How can a small helical protein grip a site built mostly of loops, where aromatic rings and cysteines lie among arginines and exposed backbone? It has to cover greasy surface without leaving polar groups short of partners. The target here is the peptide methionine sulfoxide reductase MsrB from Gammaproteobacteria, and the binder is a 72-residue minibinder. All structures and binding effects below, however believable, are computed rather than measured.

Target sequence: MKKINENLTPEELFVLKDKGTERPFTGKFDSFFEDGIYKCKNCDAELFRSDSKYDAGCGWPSFFEAANEKAIKYKEDNSIFGRPRTEILCASCDGHLGHVFEDGPKEKTGLRYCVNSISIDFDKEKNN

Starting binder: DIDKHIRKAYEMYKDVIEKNGVSYEKFAKRFRKFFLKFKKKHGLDEEEVFNSIFLPGPLEDRRELKKILGLN

The predicted pose of the binder on its target:
Amino acid sequence: MKKINENLTPEELFVLKDKGTERPFTGKFDSFFEDGIYKCKNCDAELFRSDSKYDAGCGWPSFFEAANEKAIKYKEDNSIFGRPRTEILCASCDGHLGHVFEDGPKEKTGLRYCVNSISIDFDKEKNN
Amino acid sequence: DIDKHIRKAYEMYKDVIEKNGVSYEKFAKRFRKFFLKFKKKHGLDEEEVFNSIFLPGPLEDRRELKKILGLN
């Protein structure tokens, strides 16, 4: 993980650095749907847009598309025997975000980016 | 064995389970069924099940846990 933000809490480091997972159904952004941009908690890189966020009912913030094609790095995760998964990382700082699955909305991308709330922060879209 | 894991899971989600009107007995019965199904589906031992059953994975497993917790 590159250039760790000095203001990260132990809980944030557990997820972003140590690849932990927040408990499902507990995250700040799990049931959160406001217009804006989700960015990396560590480095502020833009990761997901609110218009790709949807309620998958899985217990974590879910997106069907990354903010841009350079936002996310993908890595094979074999940490669970017999259950390979695809880890998603912030491409800028390598902070752990969660996993991506192929069970997302078929009318969109077919993908479900399953993201820990603690790995991201939110910038609200400015309204007049 | 499995009862230990059921009690641990209950303590992890006690506030949610009780807030949604789910008794320990109802939770325990449903979680046991889910745990054993998950164990068989993935070929895991009991400790491996408990270490992974709360992690990101297939939607059907996640939605089943949601129901067991009494969430909509």

In the starting model, the binder's loop at positions 55 to 57 lies against target Thr21, Trp60, Phe101 and Cys114, while helix 4 covers target Phe25. Swaps are always in the binder, and each variant is made from the running best, initially the starting binder.

Q: His42 in helix 2 rests on target Arg83, and loop residue Leu44 grazes target Phe81. Are H42Y and L44M worth making?

A: Probably, yes: a gain in binding is predicted, and both are carried forward. Tyr42 and Met44 each lie against target Arg83. A broad ring and a flexible thioether may suit arginine's flat head and aliphatic stem, though their shares cannot be separated.

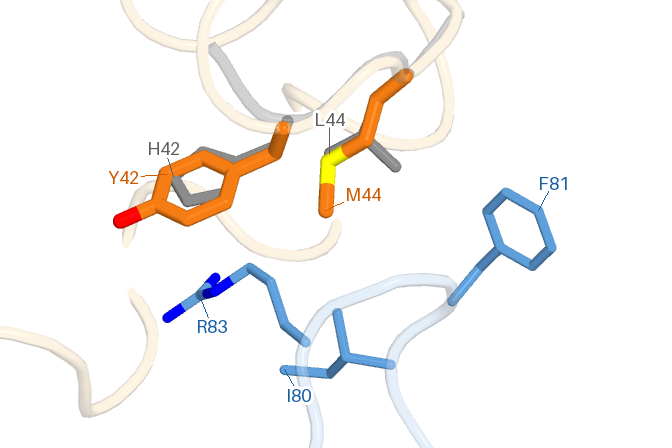
H42Y and L44M near target Ile80, Phe81 and Arg83, with old side chains gray, new ones orange and target residues blue. Throughout, dashed lines are the polar contacts of just the one model drawn; the text goes by what most predictions agree on, which may be fewer bonds.

Q: Tyr42 contacts target Arg83, and loop residue Leu55 contacts target Thr21 and Ile80. Is the Y42K, L55W variant better, worse or a tie?

A: Far worse, by prediction. The binder can no longer be placed reliably, so any explanation is tentative: lysine may repel target Arg83, or tryptophan may crowd the loop.

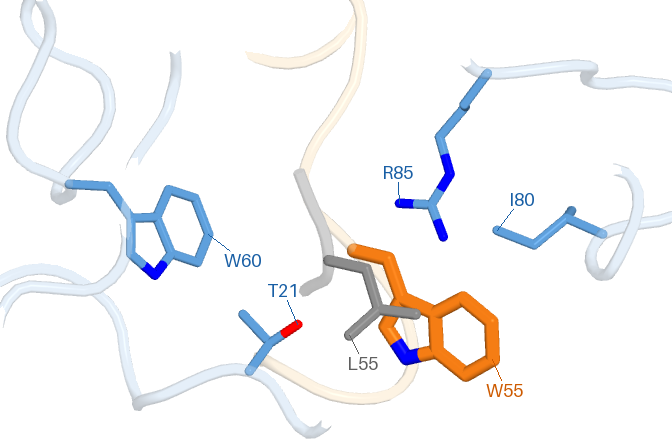
L55W with target Thr21, Trp60, Ile80 and Arg85.

Q: Phe38 in helix 2 brushes target Arg83, Met44 rests on it, and Arg62 in helix 4 lies against target Cys58 and Trp60. With F38V, M44L and R62Q, would predicted binding remain the same?

A: Yes, about the same is expected, so the running best stands. Val38 has no lasting contact and Leu44 only skims the target, but Gln62 keeps arginine's partners. Position 62 may need reach more than charge, and Met44 looks dispensable.

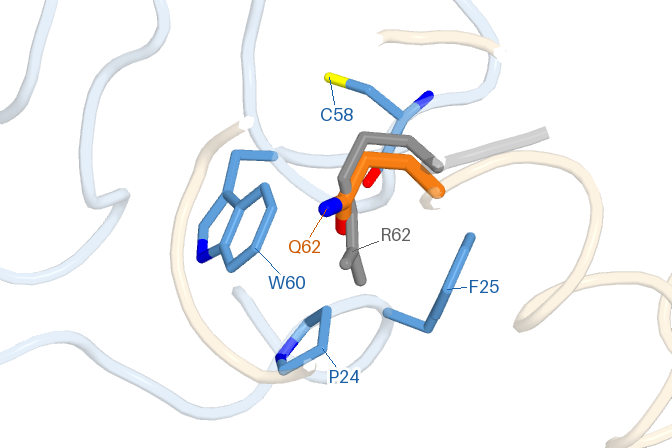
R62Q with target Pro24, Phe25, Cys58 and Trp60.

Q: Phe38 and Met44 border target Arg83, and loop residue Pro58 lightly touches target Arg83, Asp103 and Arg112. Do F38H, M44R and P58G undermine the running best?

A: No, the variant is predicted to keep pace, though it is not adopted. His38 and Arg44 hold no lasting contacts, and Gly58 only grazes target Arg83. Tyr42 leaves that arginine, while Arg62 gains contacts with target Pro24, Phe25 and Gly57, perhaps compensating.

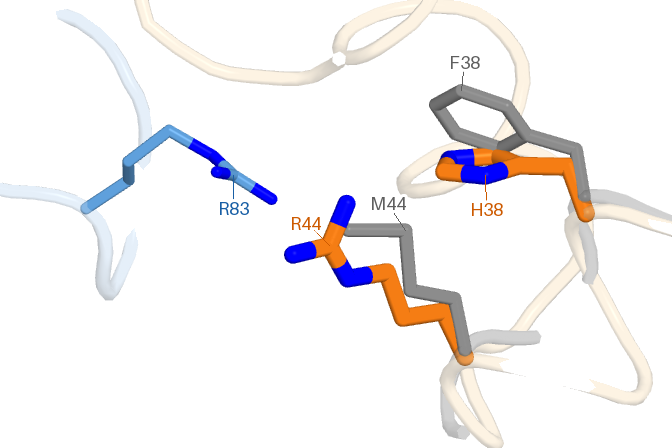
M44R and F38H near target Arg83, with the old binder laid onto the new pose.

Q: Ile17 in helix 1 and Asn51 in helix 3 make no lasting target contact, while Leu55 touches target Thr21 and Ile80. In the model, do I17L, N51K and L55E favour binding or disfavour it?

A: They are predicted to favour it, and all are kept. Glu55 preserves leucine's contacts, adding a hydrogen bond to target Thr21 and a salt bridge to target Arg85. Leu17 and Lys51 stay clear of the target, so glutamate is the likeliest contributor.

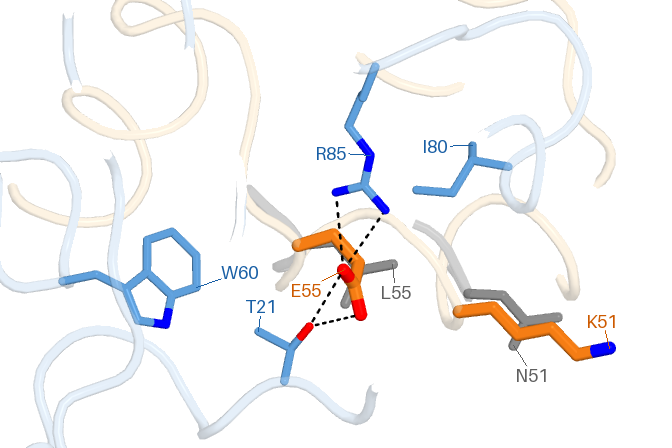
L55E and N51K with target Thr21, Trp60, Ile80 and Arg85.

Q: Ser52 in helix 3 touches target Ile80, and Leu59 in helix 4 rests on target Asp103 and Arg112. Would S52T and L59R be expected to raise or lower binding?

A: They are predicted to lower it. Thr52 also reaches target Arg83. Arg59 touches target Cys58 and hydrogen-bonds to the backbone of target Asp103, but gives up leucine's packing, which may be the greater loss.

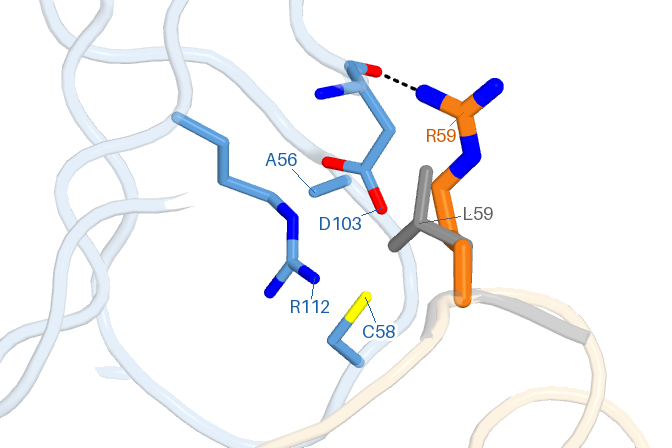
L59R with target Ala56, Cys58, Asp103 and Arg112.

Q: Tyr42 lies on target Arg83, and Arg62 on target Cys58 and Trp60. Are Y42K and R62Y worth making?

A: Probably not; binding is predicted to fall sharply. Tyr62 keeps both partners, but Lys42 loses its hold, and Arg63 loses its hydrogen bond to the backbone of target Ala56. Both Y42K variants fare badly, consistent with like charges repelling, though neither isolates it.

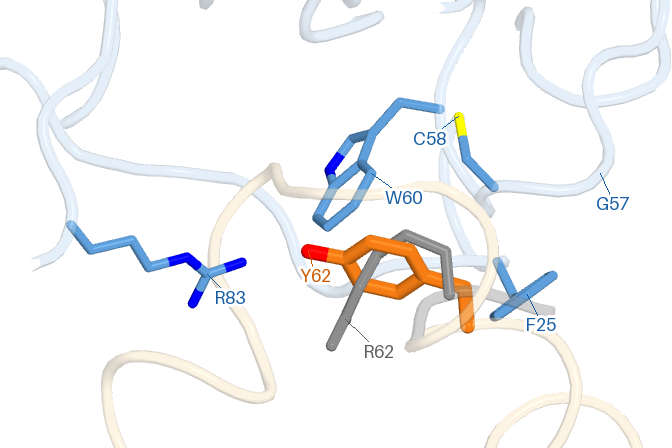
R62Y with target Phe25, Gly57, Cys58, Trp60 and Arg83.

Q: Tyr42 meets target Arg83; in helix 4, Arg63 hydrogen-bonds to the backbone of target Ala56 and Leu65 covers target Phe25. Better, worse or a tie for Y42H, R63K and L65I?

A: Worse, in the prediction. His42 drifts off the target, and Lys63 and Ile65 only graze the old partners. Even conservative swaps alter reach and branching, which may loosen the fit.

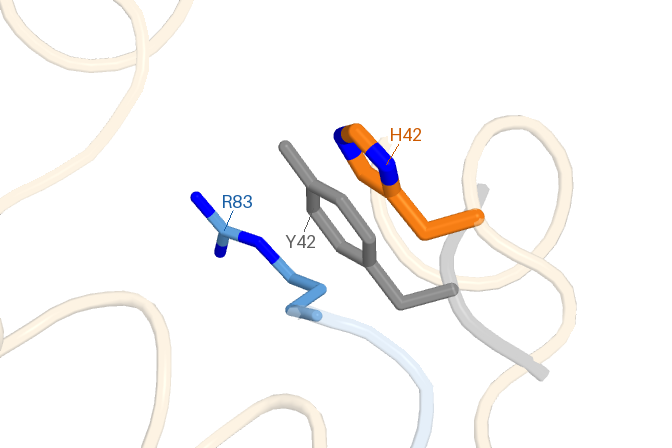
Y42H near target Arg83.

Q: Met44 touches target Arg83, and Lys66 in helix 4 lies across target Phe25 and Gly57. With M44F and K66T, would computed binding remain the same?

A: No, a large decrease is predicted. Phe44 contacts target Ile80 and Arg83, and Thr66 touches target Phe25 and hydrogen-bonds to the backbone of target Gly57. Yet Leu65 comes off target Phe25, so perhaps threonine, short and poorly suited to helices, unsettles helix 4.

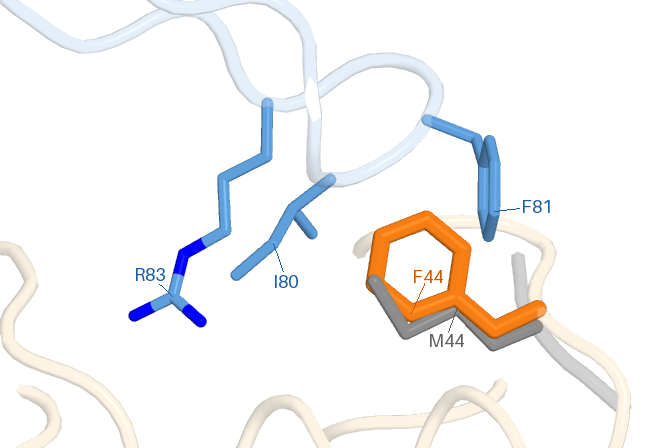
M44F with target Ile80, Phe81 and Arg83.

Q: Lys41 in helix 2 has no lasting target contact, and Leu65 covers target Phe25. Pro56 nestles among target Thr21, Trp60, Phe101 and Cys114, its backbone hydrogen-bonded to target Arg85. Do K41F, P56L and L65M undermine the running best?

A: Yes, severely, according to the prediction. Phe41 finds no partner and Met65 only skims target Phe25. Leu56 keeps proline's partners and also reaches target Gly98 and His99. More contact need not help: proline's rigid ring may be what shapes this loop.

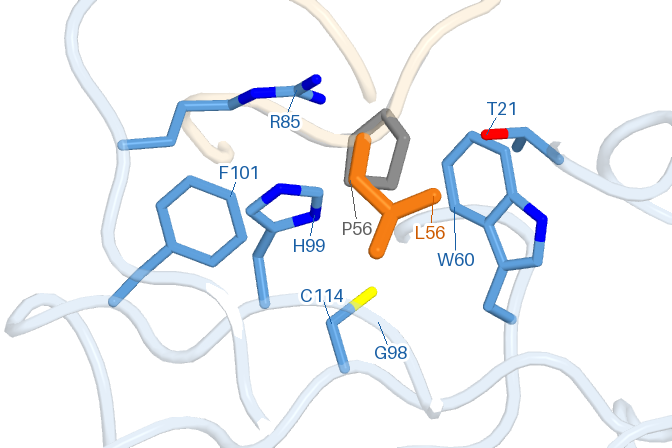
P56L with target Thr21, Trp60, Arg85, Gly98, His99, Phe101 and Cys114.

Q: Phe54 in helix 3 rests on target Pro24, Pro56 sits in the pocket by target Trp60, and Leu65 covers target Phe25. Are F54I, P56A and L65E expected to favour binding or disfavour it?

A: They are predicted to disfavour it strongly, and no dependable binding arrangement emerges. Shrinking nonpolar side chains and setting a charge beside an aromatic ring could each contribute.

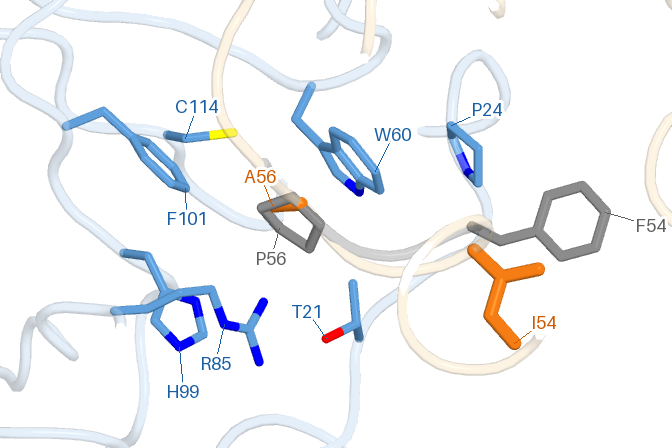
P56A and F54I with target Thr21, Pro24, Trp60, Arg85, His99, Phe101 and Cys114.

Q: The binder's Gly57 hydrogen-bonds through its backbone to target Arg112, Leu59 rests on target Asp103 and Arg112, and Lys66 on target Phe25 and Gly57. Are G57M, L59Y and K66R predicted to raise or lower binding?

A: A steep drop is expected. Met57 keeps the backbone bond, but Tyr59 trades target Arg112 for Cys58, and Arg66 leaves target Phe25 while bonding to the backbone of target Gly57. Lost packing may be responsible, or the loop may need glycine's conformational freedom.

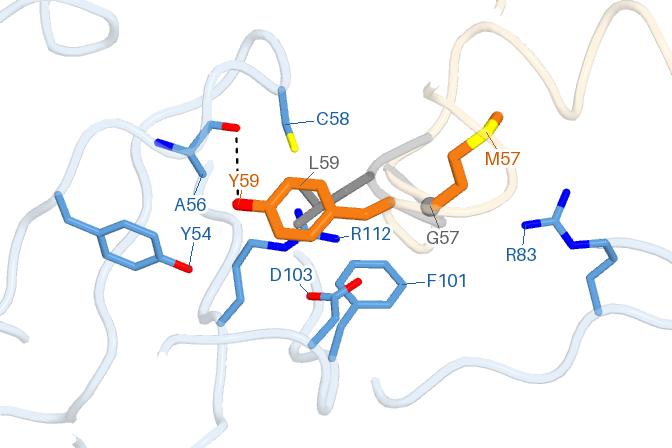
L59Y and G57M with target Tyr54, Ala56, Cys58, Arg83, Phe101, Asp103 and Arg112.

Q: Phe54 touches target Pro24, Glu55 bonds to target Thr21 and Arg85, and the binder's Gly57 to target Arg112. Are F54M, E55V and G57E worth making?

A: Probably not; predicted binding falls a long way. Met54 makes only glancing contact, and Val55 cannot supply glutamate's polar bonds. Glu57 gains a salt bridge to target Arg83, apparently too little to offset those losses or any strain from replacing glycine.

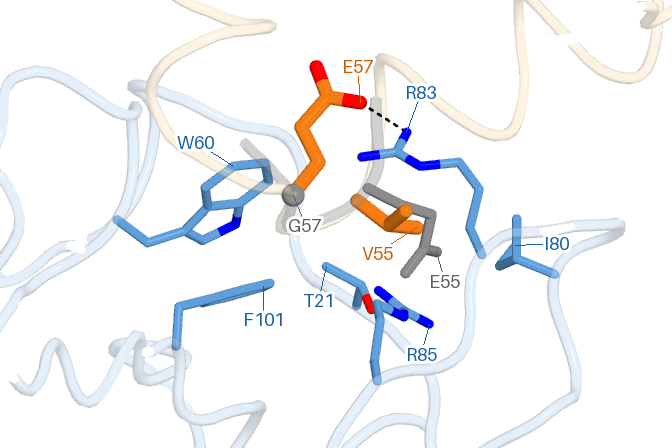
E55V and G57E with target Thr21, Trp60, Ile80, Arg83, Arg85 and Phe101.

Q: Glu55 bonds to target Thr21 and Arg85, and Arg62 lies against target Cys58 and Trp60. Better, worse or a tie for E55L and R62Q?

A: The prediction is worse. Both new residues preserve the packing, but Leu55 forfeits the hydrogen bond and salt bridge. Since R62Q appeared in an earlier tie, the lost carboxylate is the likelier cause.

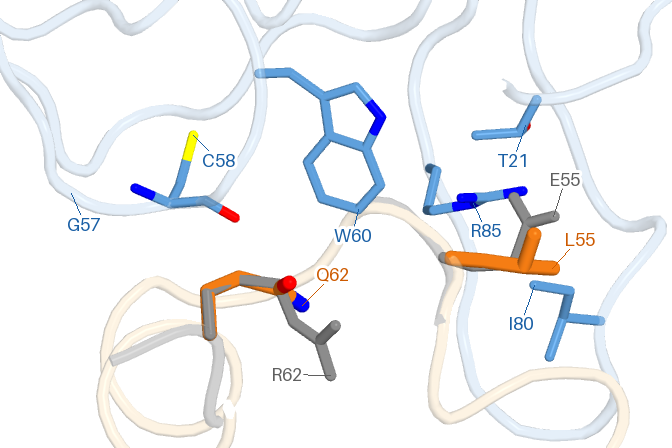
E55L and R62Q with target Thr21, Gly57, Cys58, Trp60, Ile80 and Arg85.

Q: Phe38 now has no lasting target contact, and Ser52 touches target Ile80. With F38I and S52Y, would modelled binding remain the same?

A: No, it is predicted to increase, and both swaps join the running best. Ile38 stays off the target, while Tyr52 lies against target Arg83. Lys51 now touches target Ile80 and hydrogen-bonds to the backbone of target Ser79. Another ring beside the arginine plausibly helps, though Ile38 could act indirectly.

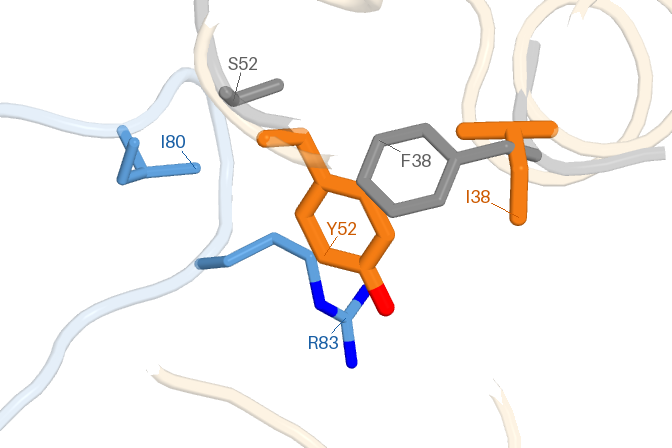
S52Y and F38I with target Ile80 and Arg83.

Q: Asp61 has no lasting target contact, and Arg62 rests on target Cys58 and Trp60. Do D61E and R62A undermine the running best?

A: Yes, weaker binding is predicted. Glu61 forms a salt bridge with target Arg83, but Tyr42 and Met44 lose that arginine, and Ala62 falls short of target Trp60. The new ion pair may not repay the lost packing.

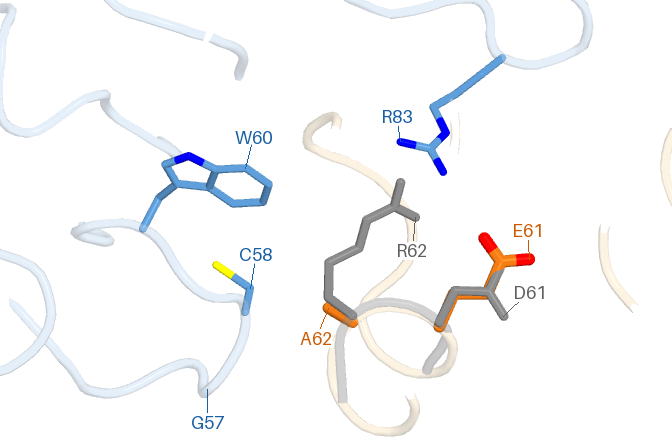
R62A and D61E with target Gly57, Cys58, Trp60 and Arg83.

Q: Arg62 contacts target Cys58 and Trp60, and Arg63 bonds to the backbone of target Ala56. Are R62A and R63Q predicted to favour binding or disfavour it?

A: They disfavour it, the modelling suggests. Ala62 again misses target Trp60, and Gln63 merely brushes target Ala56 and Gly57. Both side chains are probably too short.

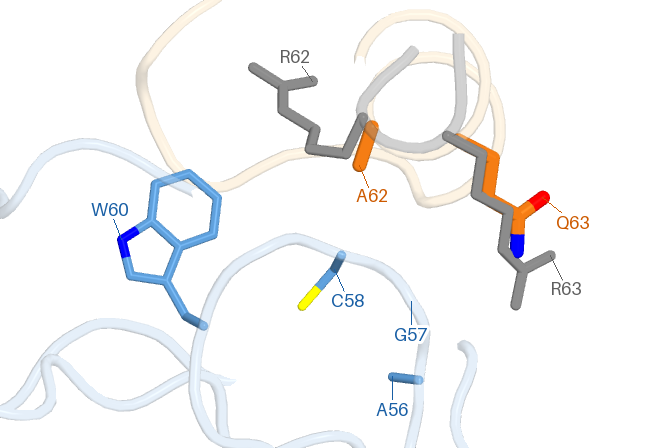
R62A and R63Q with target Ala56, Gly57, Cys58 and Trp60.

Q: Tyr42 rests on target Arg83, Glu48 in helix 3 on target Phe81, and Arg63 bonds to the backbone of target Ala56. Would Y42Q, E48D and R63H be expected to raise or lower binding?

A: Lower it, by prediction. His63 keeps the hydrogen bond, but Gln42 loses contact, Asp48 only grazes target Phe81, and Glu55 loses its hydrogen bond to target Thr21. Thinner coverage of the target's Phe81 and Arg83 may explain the decline.

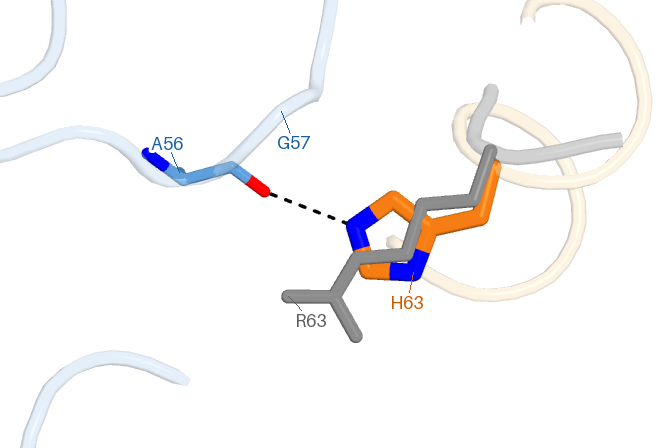
R63H with target Ala56 and Gly57.

The best design overall carries I17L, F38I, H42Y, L44M, N51K, S52Y and L55E. It is predicted to bind far better than the starting binder, with a confidently modelled interface.

Final binder: DIDKHIRKAYEMYKDVLEKNGVSYEKFAKRFRKFFLKIKKKYGMDEEEVFKYIFEPGPLEDRRELKKILGLN

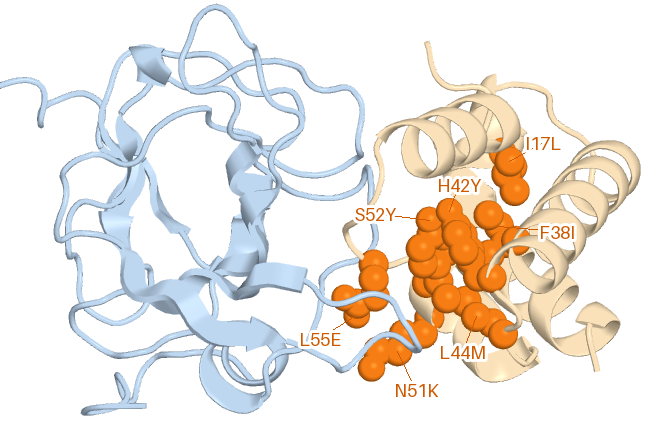
The whole final complex, with the target pale blue, the binder pale orange and side chains that differ from the start as orange spheres.

What does this target want? Swaps always came in groups, so each preference is an inference. The predictions favour a central binder loop with Glu55 pairing with target Thr21 and Arg85, a compact, rigid Pro56 in the aromatic pocket, and glycine at 57. Around it, they favour Phe54 on target Pro24, tyrosines at 42 and 52 against target Arg83, and leucine at 59. Helix 4 fares best with a long side chain at 62 reaching target Trp60, a hydrogen-bond donor such as arginine at 63, and Leu65 and Lys66 covering target Phe25 alongside Leu69 and Leu71. Position 38 appears tolerant. The predictions argue against lysine at 42, alanine at 62, replacing the binder's Pro56 or Gly57, and adding salt bridges at the expense of existing packing.